The binder covers a stretch of β-sheet and neighbouring loops on a thioesterase domain-containing protein from Pseudodonghicola, a surface where acidic side chains and arginines lie among hydrophobic patches.

Target sequence: MRDQMWDQDMPNMDLGAFNRLVGVELDAWGPGLSRVVFDVEDKHMNGLGIAHGGSAMTGLDFAMGMAACYTPAGEPRRRCVTLSMNTQFLKALSPGRAVIEARQVGGGGKTVFLEAELRDAEADVCSRAQGVFRRIASEG

Starting nanobody (VHH): QVQLVESGGGLVQVGGSLRLSCVVSGSVFDFYIMGWYRQAPGKRREMVADILFTGRIYYAGSVKGRFTISRDNAKKTSYLQMNNVKPEDTGVYYCRLLLFGVYWGQGTQVTVSS

Co-folded model of the target and the binder:
């Protein structure tokens, strides 16, 4: 029996200064899968009073990157870089909790293809993204 | 396939308490986010509370301090403890599961009477 395909025991890790600035947090993480959350606040707003598209894109990029480079507990951190990302903005994102779920949809050892969706607190899809990521070889 | 069944709704006096339950069935891991939403007559459905996989919890401002969401993954059940209920808490309460998609329960009626 498999009790869990996902690793809930995530180490306290430095997500990087920009991810901290936006306030993204990892909620769940597994092979080719991730869930990221952040609270949409005044600092994320554009001139129209809705969340800046860049805020959403930061969360989407982070979620897809984490899914692409899942690292089991106790192993050396695996890393990846974004090669390309395409995003559709479908609904304005208002203040409140945002949830992003990303999954690998293709690729192999070095190049992987991911998709992600961002939902607001009402569970409506506000954005979708597709991305291509390159896994960086671990140290020799 | 995932199914959600709410229970525990009913009539409750102002200032009273009520506990709602949501049982998750089907082939699903406990990786999901569970939420409770409500819809009052003539109003849009609104979020009441969410509990994330890591245990982080969000509440609507109107219920913070009065309602408590919790989950028991072994029983595949989520609870909404409603304390000090007010007339504006009247509505149909839905549980919602988020796991690469959204799944809704059928709803359970809560009526707060004075």
């Amino acid at each position: 029996m498999r009790d869990q395909m996902w690793d809930q025991d995530m180490p306290n890790m430095d997500l990087g200064a920009f991810n901290r600035l936006v306030g993204v947090e990892l909620d769940a993480w597994g092979p080719g899968l991730s869930r990221v959350v952040f609270d949409v606040e005044d600092k994320h707003m554009n001139g129209l009073g809705i969340a800046h598209g860049g805020s959403a894109m930061t969360g989407l990029d982070f979620a897809m990157g984490m899914a692409a480079c899942y690292t089991p507990a106790g192993e050396p951190r695996r890393r990846c870089v974004t090669l390309s990302m395409n995003t559709q903005f479908l609904k304005a994102l208002s203040p409140g909790r945002a949830v992003i779920e990303a999954r690998q949809v293709g690729g192999g050892g070095k190049t992987v293809f991911l998709e992600a969706e961002l939902r607001d607190a009402e569970a409506d899809v506000c954005s979708r993204a597709q991305g291509v990521f390159r896994r960086i070889a671990s140290e020799g | 396939q995932v199914q959600l069944v709410e229970s525990g709704g009913g009539l409750v006096q102002v200032g009273g308490s009520l506990r709602l339950s949501c049982v998750v069935s089907g082939s699903v891991f406990d990786f999901y986010i569970m939420g409770w939403y409500r819809q009052a007559p003539g109003k849009r459905r609104e979020m009441v509370a969410d509990i994330l996989f890591t245990g982080r919890i969000y509440y609507a401002g109107s219920v913070k301090g009065r309602f408590t969401i919790s989950r028991d993954n072994a029983k595949k059940t989520s609870y909404l403890q409603m304390n000090n209920v007010k007339p504006e808490d009247t509505g149909v309460y839905y549980c919602r599961l988020l796991l690469f998609g959204v799944y809704w329960g059928q709803g359970t009626q809560v009526t707060v009477s004075s």

All structures and outcomes here are computed, not measured. Numbering is sequential along each chain and follows no antibody scheme. Each variant changes the incumbent, the best binder so far.

## Variant 1

Problem: Binder Y32 grazes target R35, L52 rests on target D27 and V37, and L99 brushes target R35 and E101. Binder Y58 hydrogen-bonds to target D39 and lies against target R97. Does Y32K/L52M/Y58F/L99R undermine what the starting design does well?

Solution: Yes, predicted binding suffers greatly, and no reliable pose emerges. Losing the Y58 hydroxyl or adding positive charge near target R35 could be responsible.

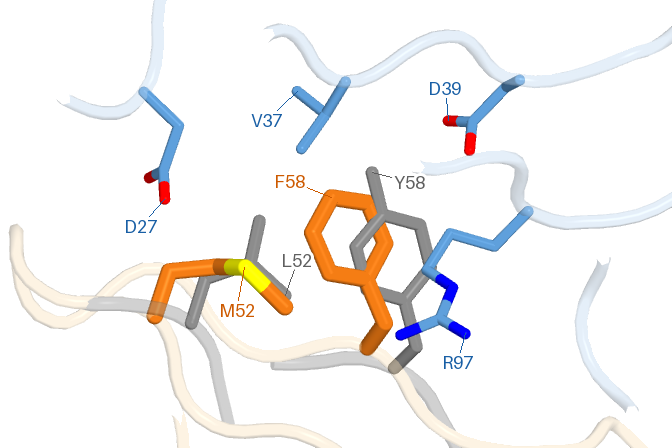
L52M/Y58F beside target D27, V37, D39 and R97, with old side chains gray, new ones orange and target residues blue. Here and below, any dashes link polar atoms that lie close in one sampled model; the discussion ignores those that don't recur across predictions.

## Variant 2

Problem: In CDR3, L98 sits against target V99 and E101. Does L98F improve recognition?

Solution: No, predicted recognition worsens. Phenylalanine keeps both partners and adds target R119 and A123, so the contacts alone do not explain the decline. A rigid ring may fit less comfortably than leucine.

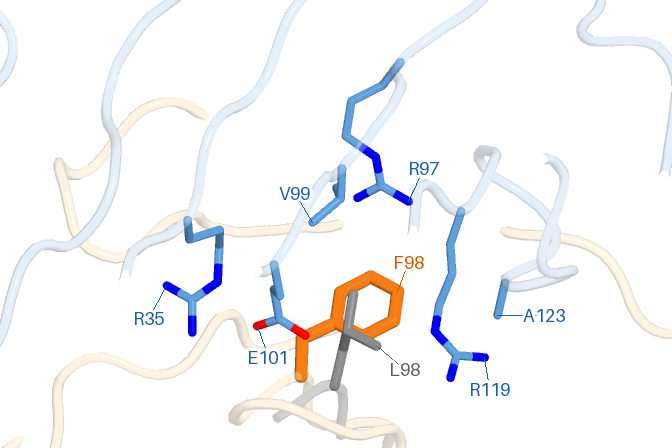
L98F with target V99, E101, R119 and A123.

## Variant 3

Problem: In CDR1, F31 leans on target W6 and hydrogen-bonds through its backbone to target R35. In CDR2, Y58 engages target D39 and R97. Explain what F31I/Y58L does to binding.

Solution: It impairs predicted binding. I31 preserves the old contacts, whereas L58 retains target R97 but loses target D39. The missing tyrosine hydrogen bond is a plausible cause, though it is not tested alone.

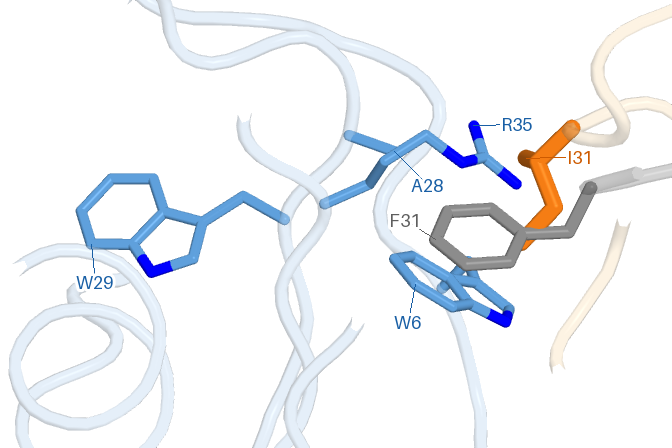
F31I near target W6 and R35.

## Variant 4

Problem: Binder F29 scarcely reaches target D3, while F31 contacts target W6 and R35. Summarise the binding consequence of F29S/F31G.

Solution: Enhanced binding is predicted, and this becomes the incumbent. S29 hydrogen-bonds to the backbone of target Q4. G31 gives up target W6 but keeps its backbone bond to target R35. Shedding two bulky rings may let CDR1 settle beside the target's N-terminal loop.

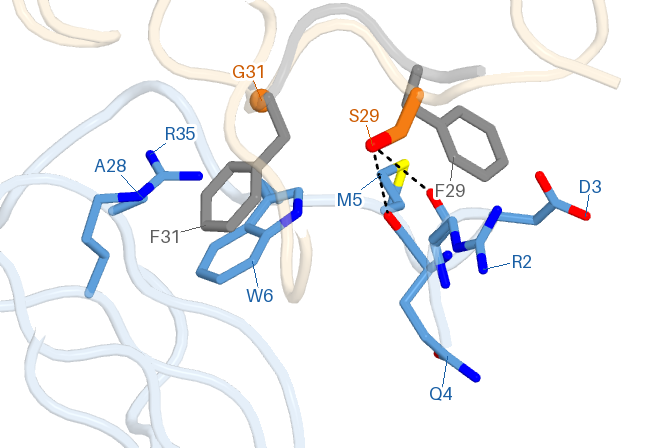
F29S/F31G beside target D3, Q4, W6 and R35.

## Variant 5

Problem: Binder V28 skims target D3, I33 covers target R35 and V99, and L99 now meets target W6. Binder F53 touches target W6, Q8 and A28, with a backbone hydrogen bond to target D27. Does V28I/I33T/F53Y/L99P undermine the incumbent?

Solution: Yes, severely, according to the prediction. The binder cannot be placed with confidence. Threonine may weaken hydrophobic packing, or proline may distort CDR3.

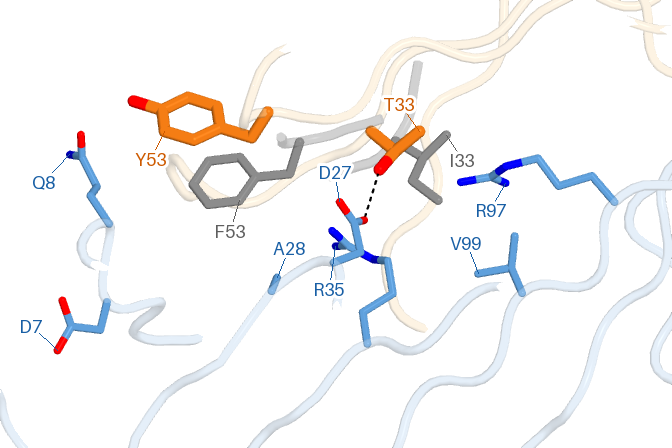
I33T/F53Y with target Q8, D27, A28, R35 and V99.

## Variant 6

Problem: Binder L98 lies against target V99 and R119, and its neighbour L99 against target W6. Does L98Y/L99D confer improved recognition?

Solution: No, modelled recognition worsens sharply. Y98 keeps only target R119, D99 merely brushes target W6, R35 and E101, and binder F53 loses its backbone bond to target D27. A larger ring and a new charge probably disturb how CDR3 sits.

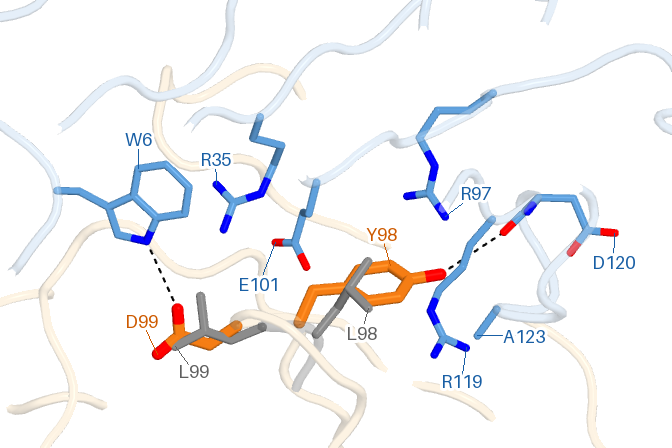
L98Y/L99D among target W6, R35, E101 and R119.

## Variant 7

Problem: In CDR3, V102 rests against target R119. Explain what V102N does to binding.

Solution: It enhances predicted binding and is carried forward. Asparagine trades that contact for a hydrogen bond to the backbone of target A123. Framework Y37 and W104 also gain contact with target A123, and binder D30 bonds to target Q8. An amide seems to suit this loop by pairing with its backbone, which valine's side chain cannot do.

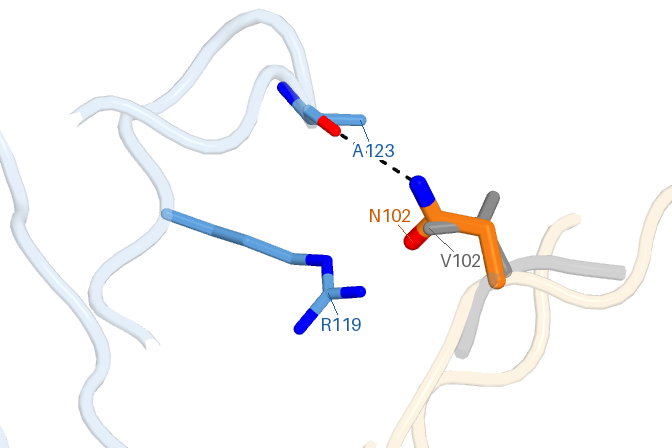
V102N beside target R119 and A123.

## Variant 8

Problem: Binder I33 spans target R35 and V99, while L99 touches target W6. Summarise the binding consequence of I33W/L99Y.

Solution: Greatly reduced binding is expected. W33 adds target V37, R97 and a hydrogen bond to target D27, and Y99 retains target W6. However, binder D30 loses target Q8, and binder F100 loses target Q4 and A102. The extra bulk may gain local contacts at the expense of overall fit.

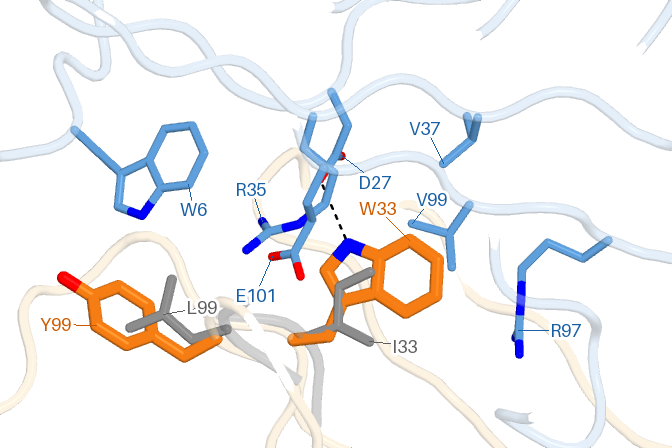
I33W/L99Y with target W6, D27, R35, V37, R97 and V99.

## Variant 9

Problem: The backbone of binder G31 bonds to target R35, which Y32 grazes. Binder R96 sits near the like-charged target R97, and N102 bonds to target A123. Does G31A/Y32M/R96H/N102K undermine the incumbent's strengths?

Solution: Yes, computed binding declines. A31 reaches target W6, H96 removes the like-charge pairing, and K102 forms a salt bridge with target D124. Yet K102 also approaches the positive target R119 and forfeits the bond to target A123, while binder D30 and F53 lose hydrogen bonds. These costs may outweigh the gains.

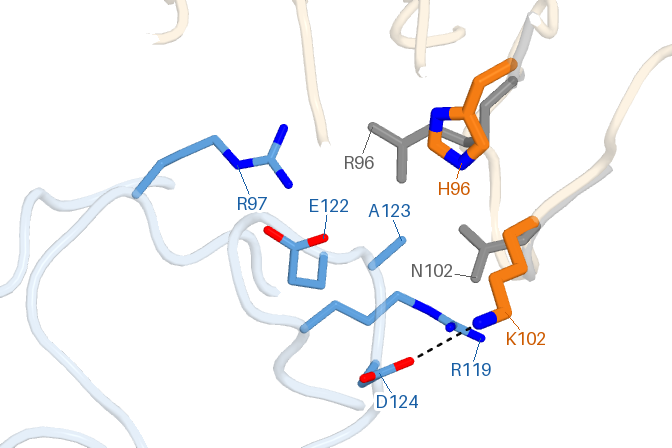
R96H/N102K near target R97, R119, A123 and D124.

## Variant 10

Problem: In CDR2, D50 forms a salt bridge with target R97, while binder N102 holds the backbone of target A123. Does D50W/N102M improve recognition?

Solution: No, predicted recognition is far poorer, with no dependable pose. Neither replacement can reproduce the old polar interaction, which may explain the loss.

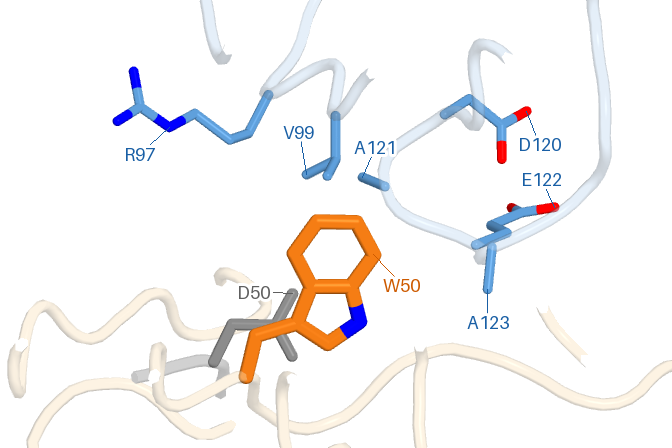
D50W beside target R97, V99 and A121.

## Variant 11

Problem: Binder D50 pairs with target R97, and N102 with target A123. Binder F53 and T54 both hydrogen-bond to target D27, and F53 also touches target A28. Explain what D50L/F53N/T54Y/N102W does to binding.

Solution: It heavily impairs modelled binding and leaves the pose uncertain. Replacing several compact polar side chains with more hydrophobic ones probably removes anchors across the site.

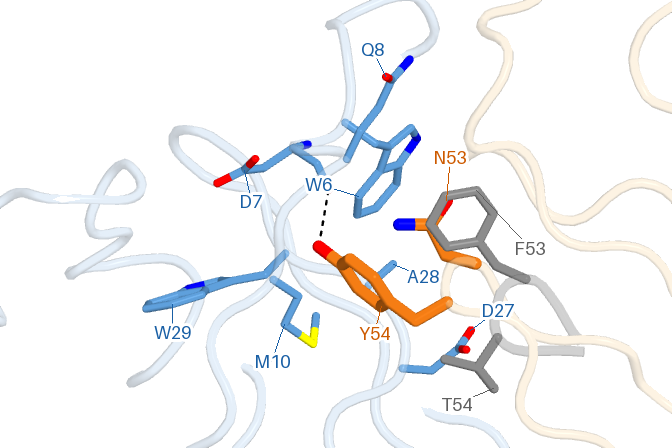
F53N/T54Y near target W6, D27 and A28.

## Variant 12

Problem: In CDR1, D30 hydrogen-bonds to target Q8. Summarise the binding consequence of D30N.

Solution: Predicted binding is essentially unaltered, so the incumbent stays. N30 makes no lasting contact with the target, suggesting that the lost bond contributes little.

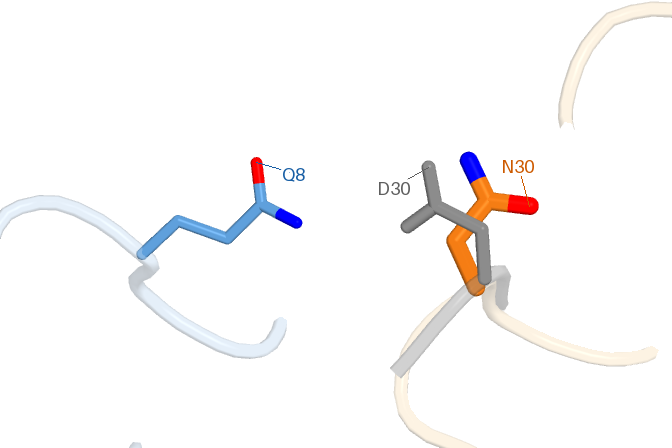
D30N with target Q8.

## Variant 13

Problem: Binder L98 now nestles among target V99, E101 and R119. Does L98Y alone undermine what the incumbent does well?

Solution: Yes, the predicted loss is large. Tyrosine gains a hydrogen bond to target R119 but leaves target V99. Binder F53 loses its bond to target D27, Y37 its contact with target E122, and F100 its contact with target Q4. Together with L98F, this suggests that aromatic rings fit poorly here.

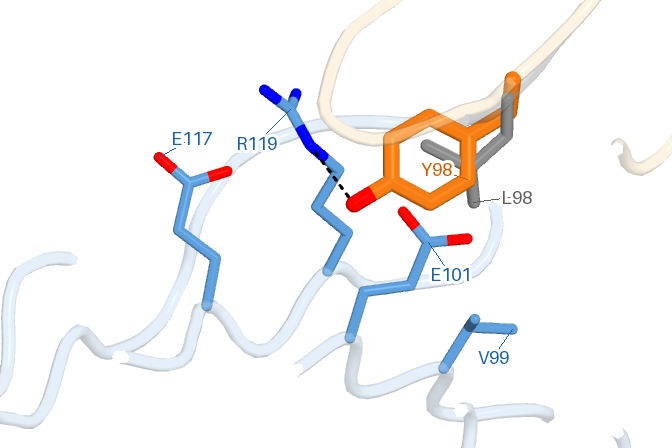
L98Y among target V99, E101 and R119.

## Variant 14

Problem: Binder S29 now only brushes target Q4 and W6, while G31 and N102 bond to target R35 and A123, respectively. Binder F100 lies among target Q4, W6, L33, E101, A102 and R103, with a backbone bond to target E101. Does S29K/G31A/F100R/N102M confer better recognition?

Solution: No, computed recognition falls steeply, and no trustworthy pose results. F100R is a reasonable suspect, since it replaces a well-packed ring with positive charge near target R103, but the other changes may contribute.

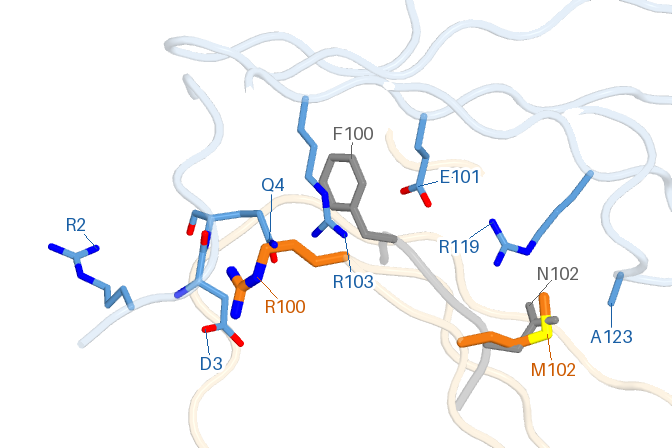
F100R/N102M laid onto the incumbent's pose, near target E101, R103, R119 and A123.

## Variant 15

Problem: Binder G31 bonds through its backbone to target R35, and R56 in CDR2 forms salt bridges with target E25 and D39. Binder M34 and I57 have no persistent target contact. Explain what G31S/M34I/R56K/I57L does to binding.

Solution: It enhances predicted binding and becomes the incumbent. S31 keeps the backbone bond and adds target M5 and W6, K56 preserves both salt bridges, and I34 and L57 still lack steady contacts. Binder L98 gains a backbone bond to target R35 and L99 meets target D3, although D30 loses target Q8 and F100 loses target Q4. The loops may sit better, but no single change can be credited.

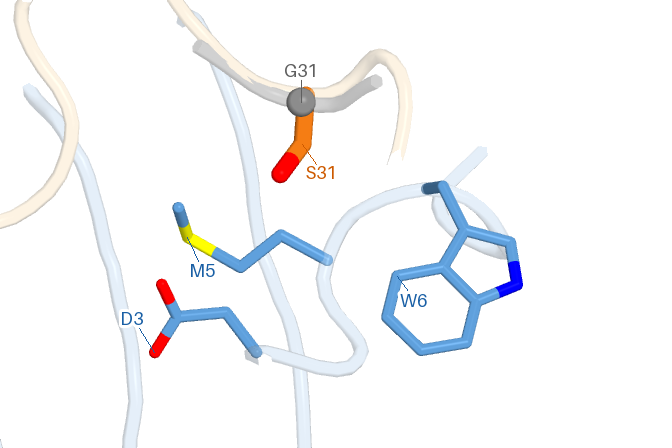
G31S beside target D3, M5 and W6.

## What the target wants

The best design carries F29S/F31S/M34I/R56K/I57L/V102N. It is predicted to bind far better than the start, with a confidently modelled interface.

Final sequence: QVQLVESGGGLVQVGGSLRLSCVVSGSVSDSYIIGWYRQAPGKRREMVADILFTGKLYYAGSVKGRFTISRDNAKKTSYLQMNNVKPEDTGVYYCRLLLFGNYWGQGTQVTVSS

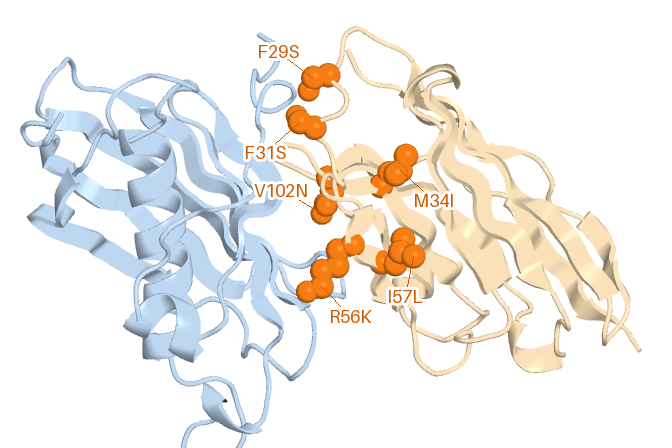
The final complex, with the target pale blue, the binder pale orange and side chains that differ from the start as orange spheres.

The predictions favor a CDR2 that complements the target's charges: acidic D50 for target R97, a basic residue at 56 for target E25 and D39, and the hydroxyls of T54 and Y58 for target D27 and D39, respectively. Over target V37 and V99, they favor aliphatic binder residues I33, L52 and L98, while binder F100 supplies a ring near target L33 and A102.

At the edges, the favored side chains are compact and polar: serines at binder 29 and 31, and asparagine at 102 for the backbone of target A123. Framework Y37 and R44 engage the same loop at target A121 and E122.

The predictions argue against aromatics at binder 98. Less certainly, because the changes come in groups, they discourage bulk at binder 33, 50 and 54 and charge at 99 and 100. A new contact is no guarantee of improvement, especially when it costs the backbone bond between binder F53 and target D27.